Engineer: The target is a transcription factor, or one domain of it, from an unclassified Nitrosopumilus: MQTSLTCKVQLLLDIPKKEAQAVRQALEPDNVDFPEGMSLQIAESDPGLALCFEGGRMLQLASTVDEVLGHIQAALGAIR

The starting antibody Fv is: VH: EVQLVESGGGLVKPGGSLKLSCAASGFTFSDYSMSWVRQSPEKRLEWVAEVDEDGDDKYYPDTLTGRFTISRDNAKNTLYLEMTSLRSEDTAMYYCASNKEGFDYWGQGTLVTVSA VL: DIVMTQSPSSLAVSVGEKVTMSCRSSQSHNPYIKIIIEVAWFQQKPGQSPKMLIYWTSNRASGVPDRFTGSGSGTDFTLTISSVQAEDLAVYYCKQEYRTITFGGGTKLEIK

Predicted complex (target, then binder):
């Protein structure tokens, strides 16, 4: 993974592979509204997933990060 | 040469109001988000407000619940901070700062003293 | 919100010595989430406004001497001055912008 220097915010999810797959599906582009100029990249990592928020301004990202966290919580709640 | 010059500070009694201004020159003002940052007598730095390049989106820390309003006039290259219901803990040096990569440029500050 | 904790609160060194100071970010309450941020470092000399030294953890701002180096990963960040000069007497602050903008409490550098 070669993107850490351009990441404005990175979330590392320490979750098993089955849960990582559910989270990745819940975070597909059609499921998240991103402000213009912002994007989310998802990579496999050890421990699970790395979510890299790129572009835009950090303060504008706050609501998008909250939305993504909500999707993660919902996806993990459905599996449990 | 980039300059940010704050004005409008002074002595105000608790419960009073004050409007600060920051005149910008030497750069394209509308390309930068602009912030107010204050520094207490104890030298703690606290971000107070930010407004985006167009003036449309405004951001405040949760702790400053509705007492302060940031605005900008890009035609006049001026940033504003309207403060109401002032308290003694609002006593600080108020700095204007541009924000592109972090607080890239800072003014010299204007002192606000809230005292009876 | 992210709390930035700086250490030490103060230190005194001689000209020419190497100085390292640190800044640590707090974490999410969710045990499975680790938040990785970028920080900036600011220098405030006596009687002056703050000046940006480092942005995005390791990038020197324009005009900042090579002796200043920012580094770190994850939640632990450092500012290093490789050979302190007399004019480096200042308070140094770290800052982060995840969700809100917050500063550390500062590290005061004194010259013996």
């Amino acid at each position: 993974m070669q993107t850490s220097l351009t990441c404005k915010v990175q979330l590392l999810l320490d979750i098993p592979k089955k849960e990582a797959q559910a989270v990745r599906q819940a975070l597909e582009p059609d499921n998240v509204d991103f402000p213009e100029g912002m994007s989310l990249q998802i990579a496999e990592s050890d421990p699970g997933l790395a979510l890299c928020f790129e572009g835009g301004r950090m303060l504008q990202l706050a609501s998008t990060v909250d939305e993504v966290l909500g999707h993660i919580q919902a996806a993990l709640g459905a599996i449990r | 040469e980039v300059q940010l010059v704050e004005s409008g500070g002074g002595l105000v009694k608790p419960g009073g109001s004050l409007k600060l201004s920051c005149a910008a020159s030497g750069f394209t003002f509308s390309d930068y988000s602009m912030s107010w940052v204050r520094q207490s007598p104890e030298k703690r730095l606290e971000w107070v407000a930010e407004v985006d390049e167009d003036g449309d989106d405004k951001y405040y820390p949760d702790t400053l619940t509705g007492r302060f309003t940031i605005s900008r006039d890009n035609a006049k290259n001026t940033l504003y901070l309207e403060m109401t219901s002032l308290r003694s803990e609002d006593t600080a040096m108020y700095y204007c700062a541009s924000n592109k990569e972090g607080f890239d440029y800072w003014g010299q500050g204007t002192l606000v003293t809230v005292s009876a | 919100d992210i709390v930035m904790t700086q250490s030490p609160s103060s230190l005194a060194v001689s000209v020419g010595e190497k100085v390292t100071m640190s800044c640590r970010s707090s974490q999410s309450h969710n045990p499975y989430i680790k938040i990785i941020i970028e920080v900036a470092w600011f220098q405030q000399k006596p009687g002056q406004s703050p000046k940006m030294l480092i942005y995005w953890t390791s990038n020197r701002a324009s005009g900042v001497p090579d002796r200043f180096t920012g580094s770190g990963s994850g939640t632990d960040f450092t500012l290093t001055i490789s050979s302190v000069q007399a004019e480096d007497l200042a308070v140094y602050y770290c800052k982060q912008e995840y969700r809100t903008i917050t500063f550390g409490g500062g590290t005061k550098l004194e010259i013996k």

Where does it sit?

Analyst: All structures and binding effects here are computed, not measured. Numbering is sequential along each chain; HC and LC mark the antibody's heavy and light chains, and unmarked residues are the target's. LC CDR-L1 pairs backbone to backbone with Q10, L12 and D14, along a target strand. LC CDR-L3 reaches the helix carrying M58, V65 and D66, while the HC meets R57 and L59.

Engineer: The first variant combines HC N99D, LC Y32W and LC R99K. HC N99 makes a backbone hydrogen bond with R57, LC Y32 rests on I15 and L76, and LC R99 touches A62 and salt-bridges D66. What happens?

Analyst: It ranks better and becomes the baseline. HC D99 forms a salt bridge with R57, LC K99 keeps the one with D66, and LC W32 extends to L13 and I72. The larger ring plausibly covers more hydrophobic surface, though no change is tested alone.

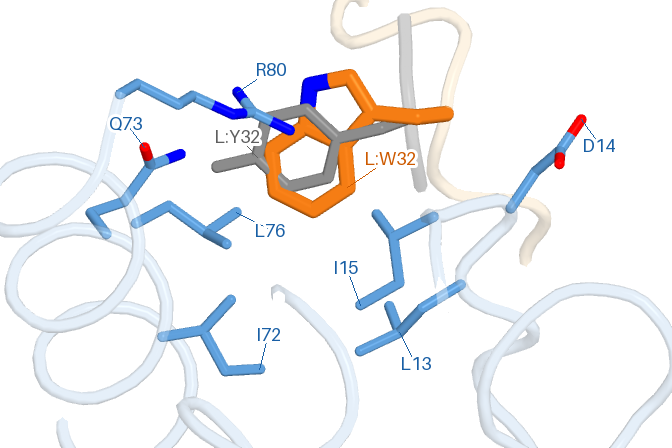
LC Y32W near L13, I15, I72 and L76, with the old side chain gray, the new one orange and target residues blue. Dashes in these pictures mark polar contacts in a single prediction; only those that persist from model to model count as bonds in the text.

Engineer: What about HC S33K, LC I36V and LC Y98R? HC S33 grazes R57, LC I36 lies on Q10 and L12, and LC Y98 on V9 and V65.

Analyst: That is predicted to diminish binding sharply. No reliable pose emerges, so I can only infer that arginine suits those valines poorly, or that lysine repels R57.

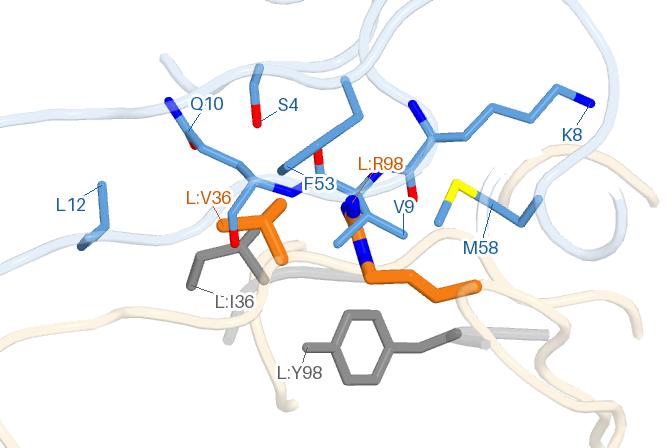
LC Y98R and I36V laid onto the baseline's pose, near V9, Q10 and L12.

Engineer: Suppose LC W32Y and K99R restore the originals, alongside LC K34I. LC W32 covers its hydrophobic patch, LC K99 pairs with D66, and LC K34 leans on L12.

Analyst: The variant underperforms in silico. LC R99 regains A62, but LC Y32 gives up L13 and I72, and LC I34 keeps only its backbone bond to L12. Reduced packing is the likely cost.

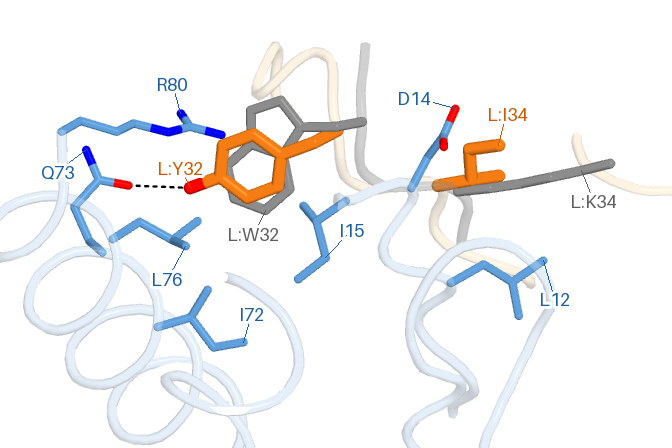
LC W32Y and K34I near L12, I15, I72 and L76.

Engineer: And HC Y59M with LC E38Q? HC Y59 contacts L59 and Q60, while LC E38 only brushes L5, C7 and K8.

Analyst: The pair is predicted to boost binding and is carried forward. LC Q38 hydrogen-bonds to the C7 backbone and lies against K8; HC M59 retains L59. R57 swaps its salt bridges with HC E50 and D99 for one with HC E53. Unlike glutamate, the amide can donate a hydrogen bond, which may help.

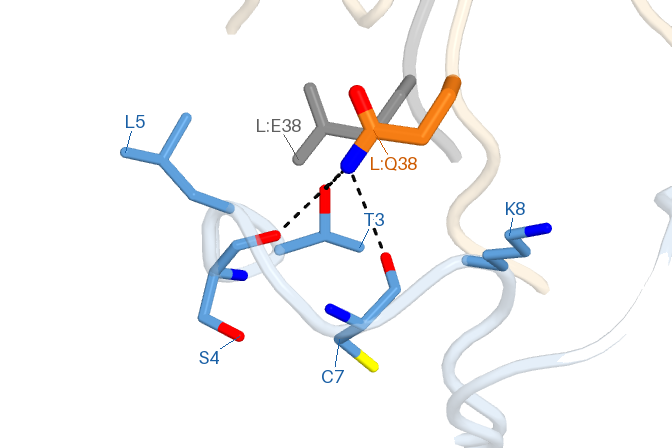
LC E38Q near L5, C7 and K8.

Engineer: Next come HC D57E, LC I36R and LC I37L. HC D57 skims R57, LC I37 skims K8, and LC I36 bonds to the Q10 backbone and touches L12.

Analyst: It ranks about level, so the baseline stays. LC R36 keeps those contacts and adds a hydrogen bond to Q10, while the other two remain peripheral. Arginine's long stem probably substitutes for isoleucine.

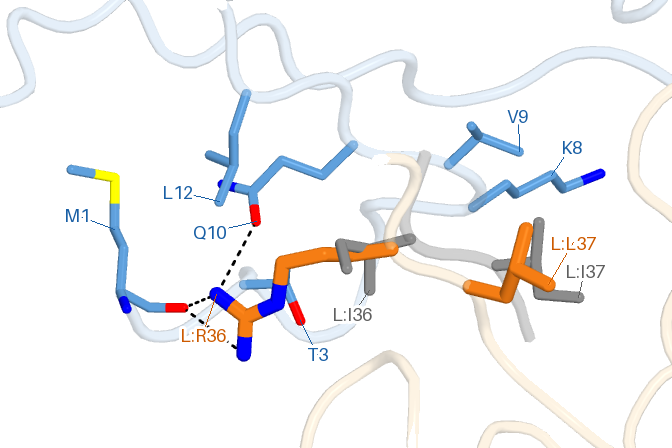
LC I36R and I37L near K8, V9, Q10 and L12.

Engineer: How about HC D99P with LC W32L? HC D99 now has no lasting contact, whereas LC W32 spans L13, I15, I72 and L76.

Analyst: I expect a weaker binder. LC L32 holds the backbone bond to D14 but loses the packing, suggesting leucine is too small. HC P99 makes no contact, though it could alter its loop.

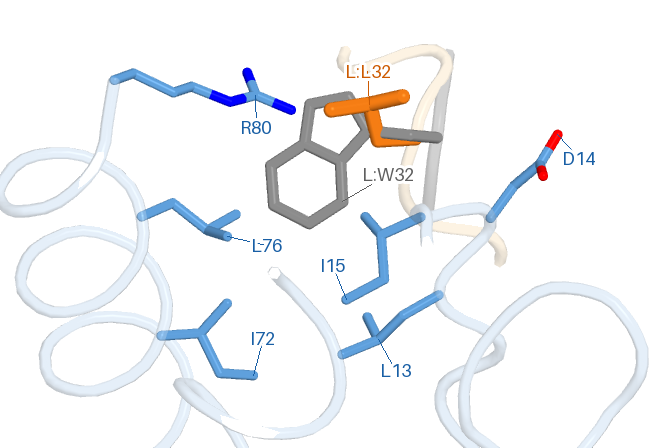
LC W32L near L13, I15, I72 and L76.

Engineer: Take LC I33V, E97D and Y98N together. The old side chains meet L13, M58, and V9 with V65, respectively.

Analyst: This ranks far worse, with no dependable pose. All three get smaller, and a polar asparagine seems a poor partner for valines, but the blame can't be assigned.

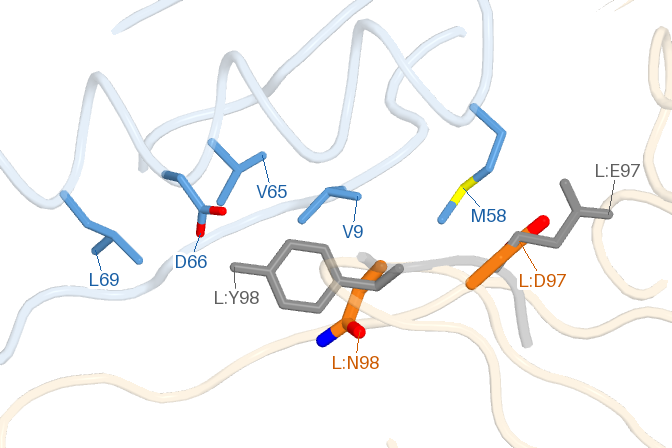
LC Y98N and E97D near V9, M58 and V65.

Engineer: What of HC M59I and LC Y98F? HC M59 sits on L59, and LC Y98 against V9 and V65.

Analyst: The combination outperforms in silico and becomes the baseline. LC F98 adds L61, while HC I59 and framework HC W47 both pick up M58. Closer hydrophobic packing along the helix is a plausible reason.

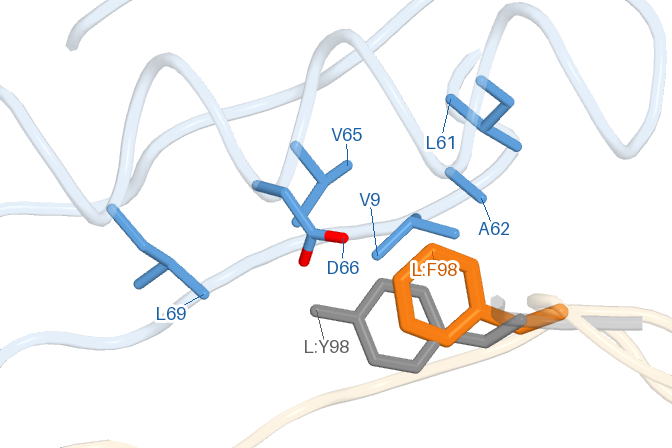
LC Y98F near V9, L61 and V65.

Engineer: Then LC S58Q with LC F98L? LC S58 hardly reaches L5; LC F98 contacts V9, L61 and V65.

Analyst: Binding is predicted to diminish. LC Q58 stays marginal, LC L98 keeps only V9, and LC K99 loses its D66 salt bridge. The ring may help seat CDR-L3 against the helix.

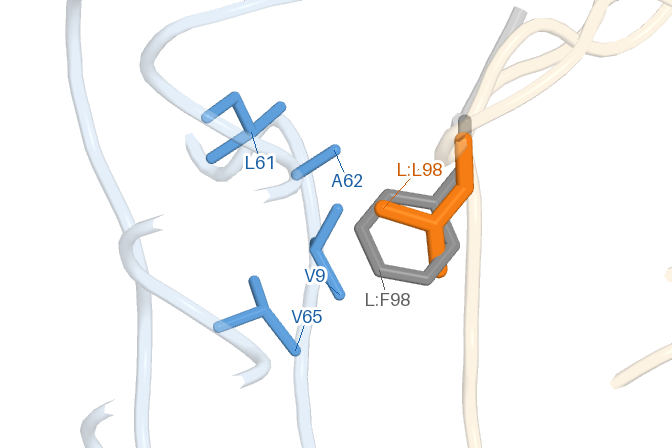
LC F98L near V9, L61 and V65.

Engineer: Consider LC I33V, I36A and Q38L. LC I33 touches L13, LC I36 covers Q10 and L12, and LC Q38 bonds to C7.

Analyst: A much weaker binder is expected. LC V33 retains L13, but LC A36 loses L12, and LC L38 lies on K8 without the C7 bond. LC I35 also comes off L11, so the strand contact probably loosens overall.

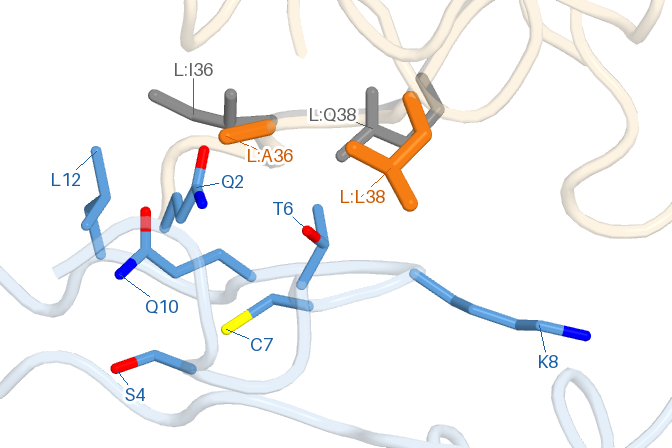
LC I36A and Q38L near C7, K8, Q10 and L12.

Engineer: What if LC F98L comes with LC I36V and I37M? The ring sits on V9, L61 and V65, LC I36 on Q10 and L12, and LC I37 just by K8.

Analyst: It underperforms badly in silico. LC V36 and M37 keep the same partners, while LC L98 retains just V9. That loss likely contributes, but the contacts don't explain so large a drop.

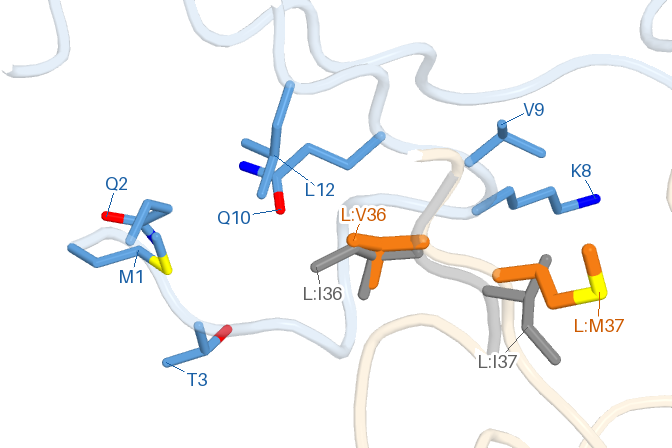
LC I36V and I37M near K8, Q10 and L12.

Engineer: And LC F98L, from the same pocket, with LC I35L, where isoleucine rests on L11?

Analyst: That ranks far worse. LC L35 keeps L11, and LC L98 reaches V9, L61 and A62 but misses V65. M58 gains LC E97 while losing HC W47 and I59, hinting that the helix sits differently.

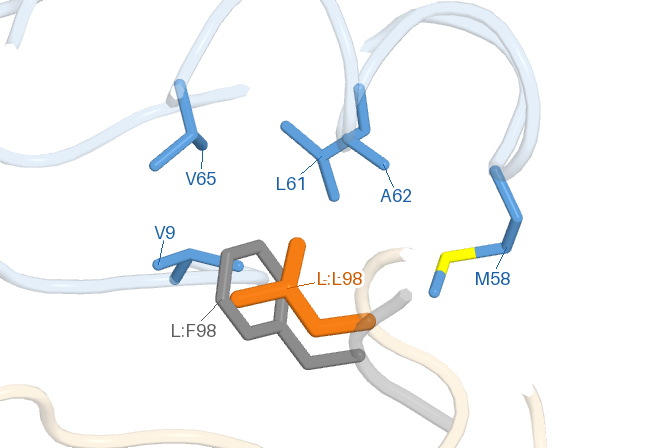
LC F98L near V9, M58, L61, A62 and V65.

Engineer: Another variant has LC S58A, at the fringe by L5, and LC F98Y, at the ring contacting V9, L61 and V65.

Analyst: Predicted binding is essentially unchanged, and the baseline holds. LC A58 makes no stable contact, LC Y98 keeps both valines without L61, and LC W56 gains C7. Either ring seems acceptable, so phenylalanine alone may not explain the earlier gain.

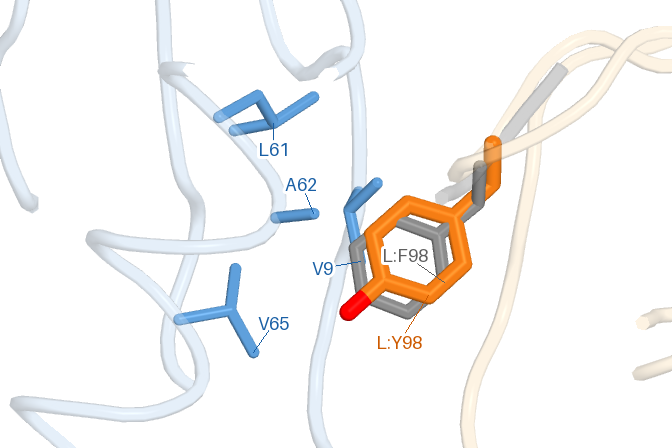
LC F98Y near V9, L61 and V65.

Engineer: How does HC I59V fare with LC F98L? HC I59 covers M58 and L59, and LC F98 links V9 with L61 and V65.

Analyst: It underperforms in silico. HC V59 loses M58, although HC E50 picks it up. LC L98 touches only V9, and the D66 salt bridge goes. Both smaller side chains probably leave the helix less supported.

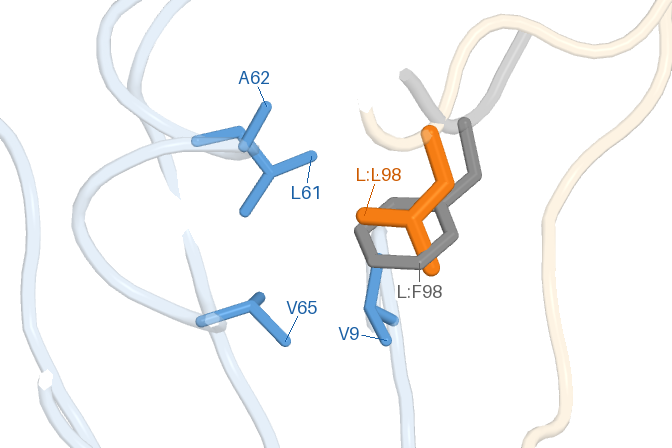
LC F98L near V9, L61, A62 and V65.

Engineer: What about HC E101D and LC W32G? HC E101 has no regular partner, while LC W32 lies across L13 to I15, I72 and L76.

Analyst: The variant is expected to be a weaker binder. HC D101 stays uninvolved, and LC G32 keeps only the D14 backbone bond. LC I33 gains L11 and L69, but HC W47 and LC I101 lose M58. Removing the ring is the likelier cause.

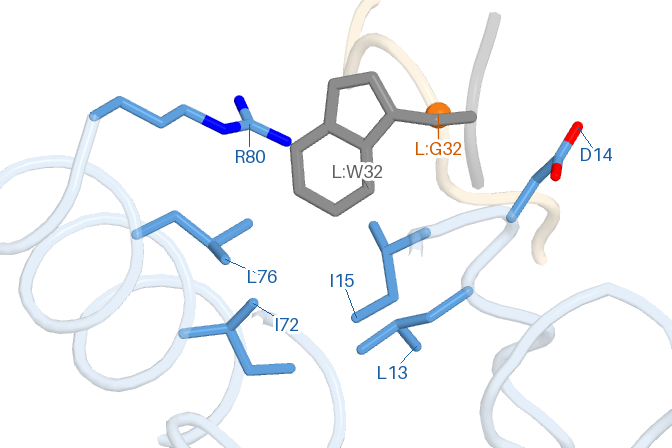
LC W32G near L13, D14, I15, I72 and L76.

Engineer: Now LC N59Y, F98H and I101L. LC N59 has no steady partner, LC F98 meets V9, L61 and V65, and LC I101 touches M58.

Analyst: These are predicted to diminish binding greatly. LC H98 keeps only L61, and neither other new residue engages. M58 also loses HC W47 and I59, and the C7 bond disappears. Histidine may be too polar for this pocket.

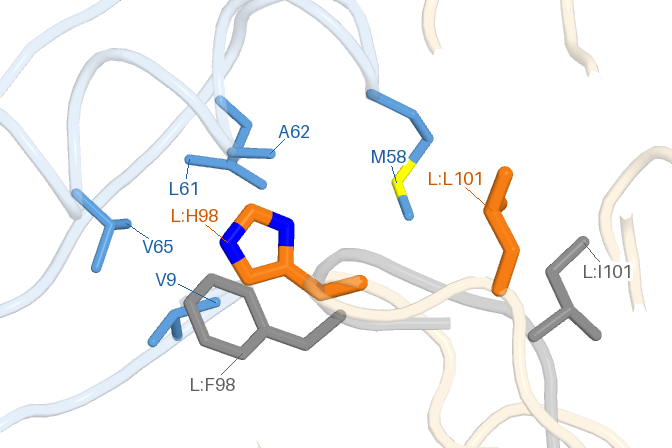
LC F98H and I101L near V9, M58, L61 and V65.

Engineer: Suppose two isoleucines shrink, through LC I36V on Q10 and L12, and LC I101V on M58.

Analyst: The result ranks worse. LC V36 preserves its contacts, but LC V101 no longer holds M58. Valine is perhaps too short there, though the changes aren't separated.

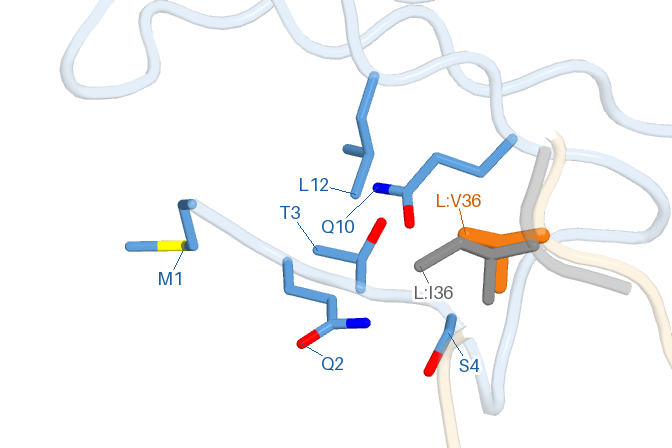
LC I36V near Q10 and L12.

Engineer: And HC E50Q with LC T57Y? Neither old residue has a persistent contact in the baseline.

Analyst: I expect weaker binding. HC Q50 grazes M58, and LC Y57 lies against Q2 and hydrogen-bonds to it. These added contacts don't account for the decline.

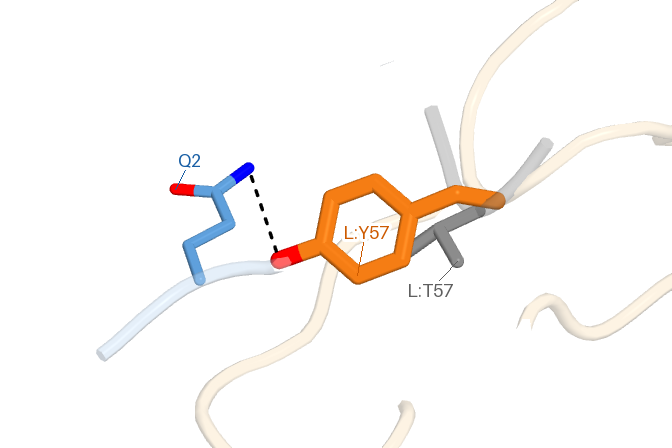
LC T57Y near Q2.

Engineer: Which design comes out best overall?

Analyst: The baseline reached with HC M59I and LC Y98F. It ranks far better than the start, has a confidently predicted interface, and carries HC Y59I and N99D with LC Y32W, E38Q, Y98F and R99K: VH: EVQLVESGGGLVKPGGSLKLSCAASGFTFSDYSMSWVRQSPEKRLEWVAEVDEDGDDKIYPDTLTGRFTISRDNAKNTLYLEMTSLRSEDTAMYYCASDKEGFDYWGQGTLVTVSA VL: DIVMTQSPSSLAVSVGEKVTMSCRSSQSHNPWIKIIIQVAWFQQKPGQSPKMLIYWTSNRASGVPDRFTGSGSGTDFTLTISSVQAEDLAVYYCKQEFKTITFGGGTKLEIK

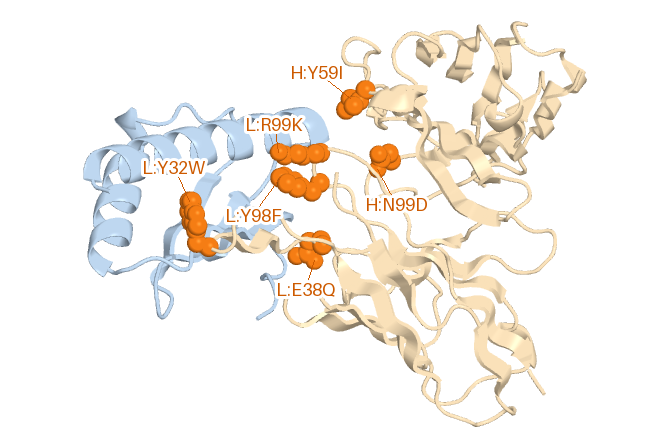
The final complex, with the target pale blue, the binder pale orange and side chains differing from the start as orange spheres.

Engineer: So what does this target want?

Analyst: The predictions favor CDR-L1 backbone pairing with Q10, L12 and D14, flanked by tryptophan at LC 32 over L13, I15, I72 and L76, and glutamine at LC 38 for the C7 backbone. Between them, they favor keeping LC I33, K34 and I35, with isoleucine or arginine at LC 36.

At the helix, they favor phenylalanine or tyrosine at LC 98 against V9 and V65, a positive side chain at LC 99 for D66, and isoleucines at HC 59 and LC 101 joining HC W47 around M58.

They disfavor shrinking LC 32, 36 or 101, and putting leucine, histidine, asparagine or arginine at LC 98. Those changes always come with others, so each preference remains an inference.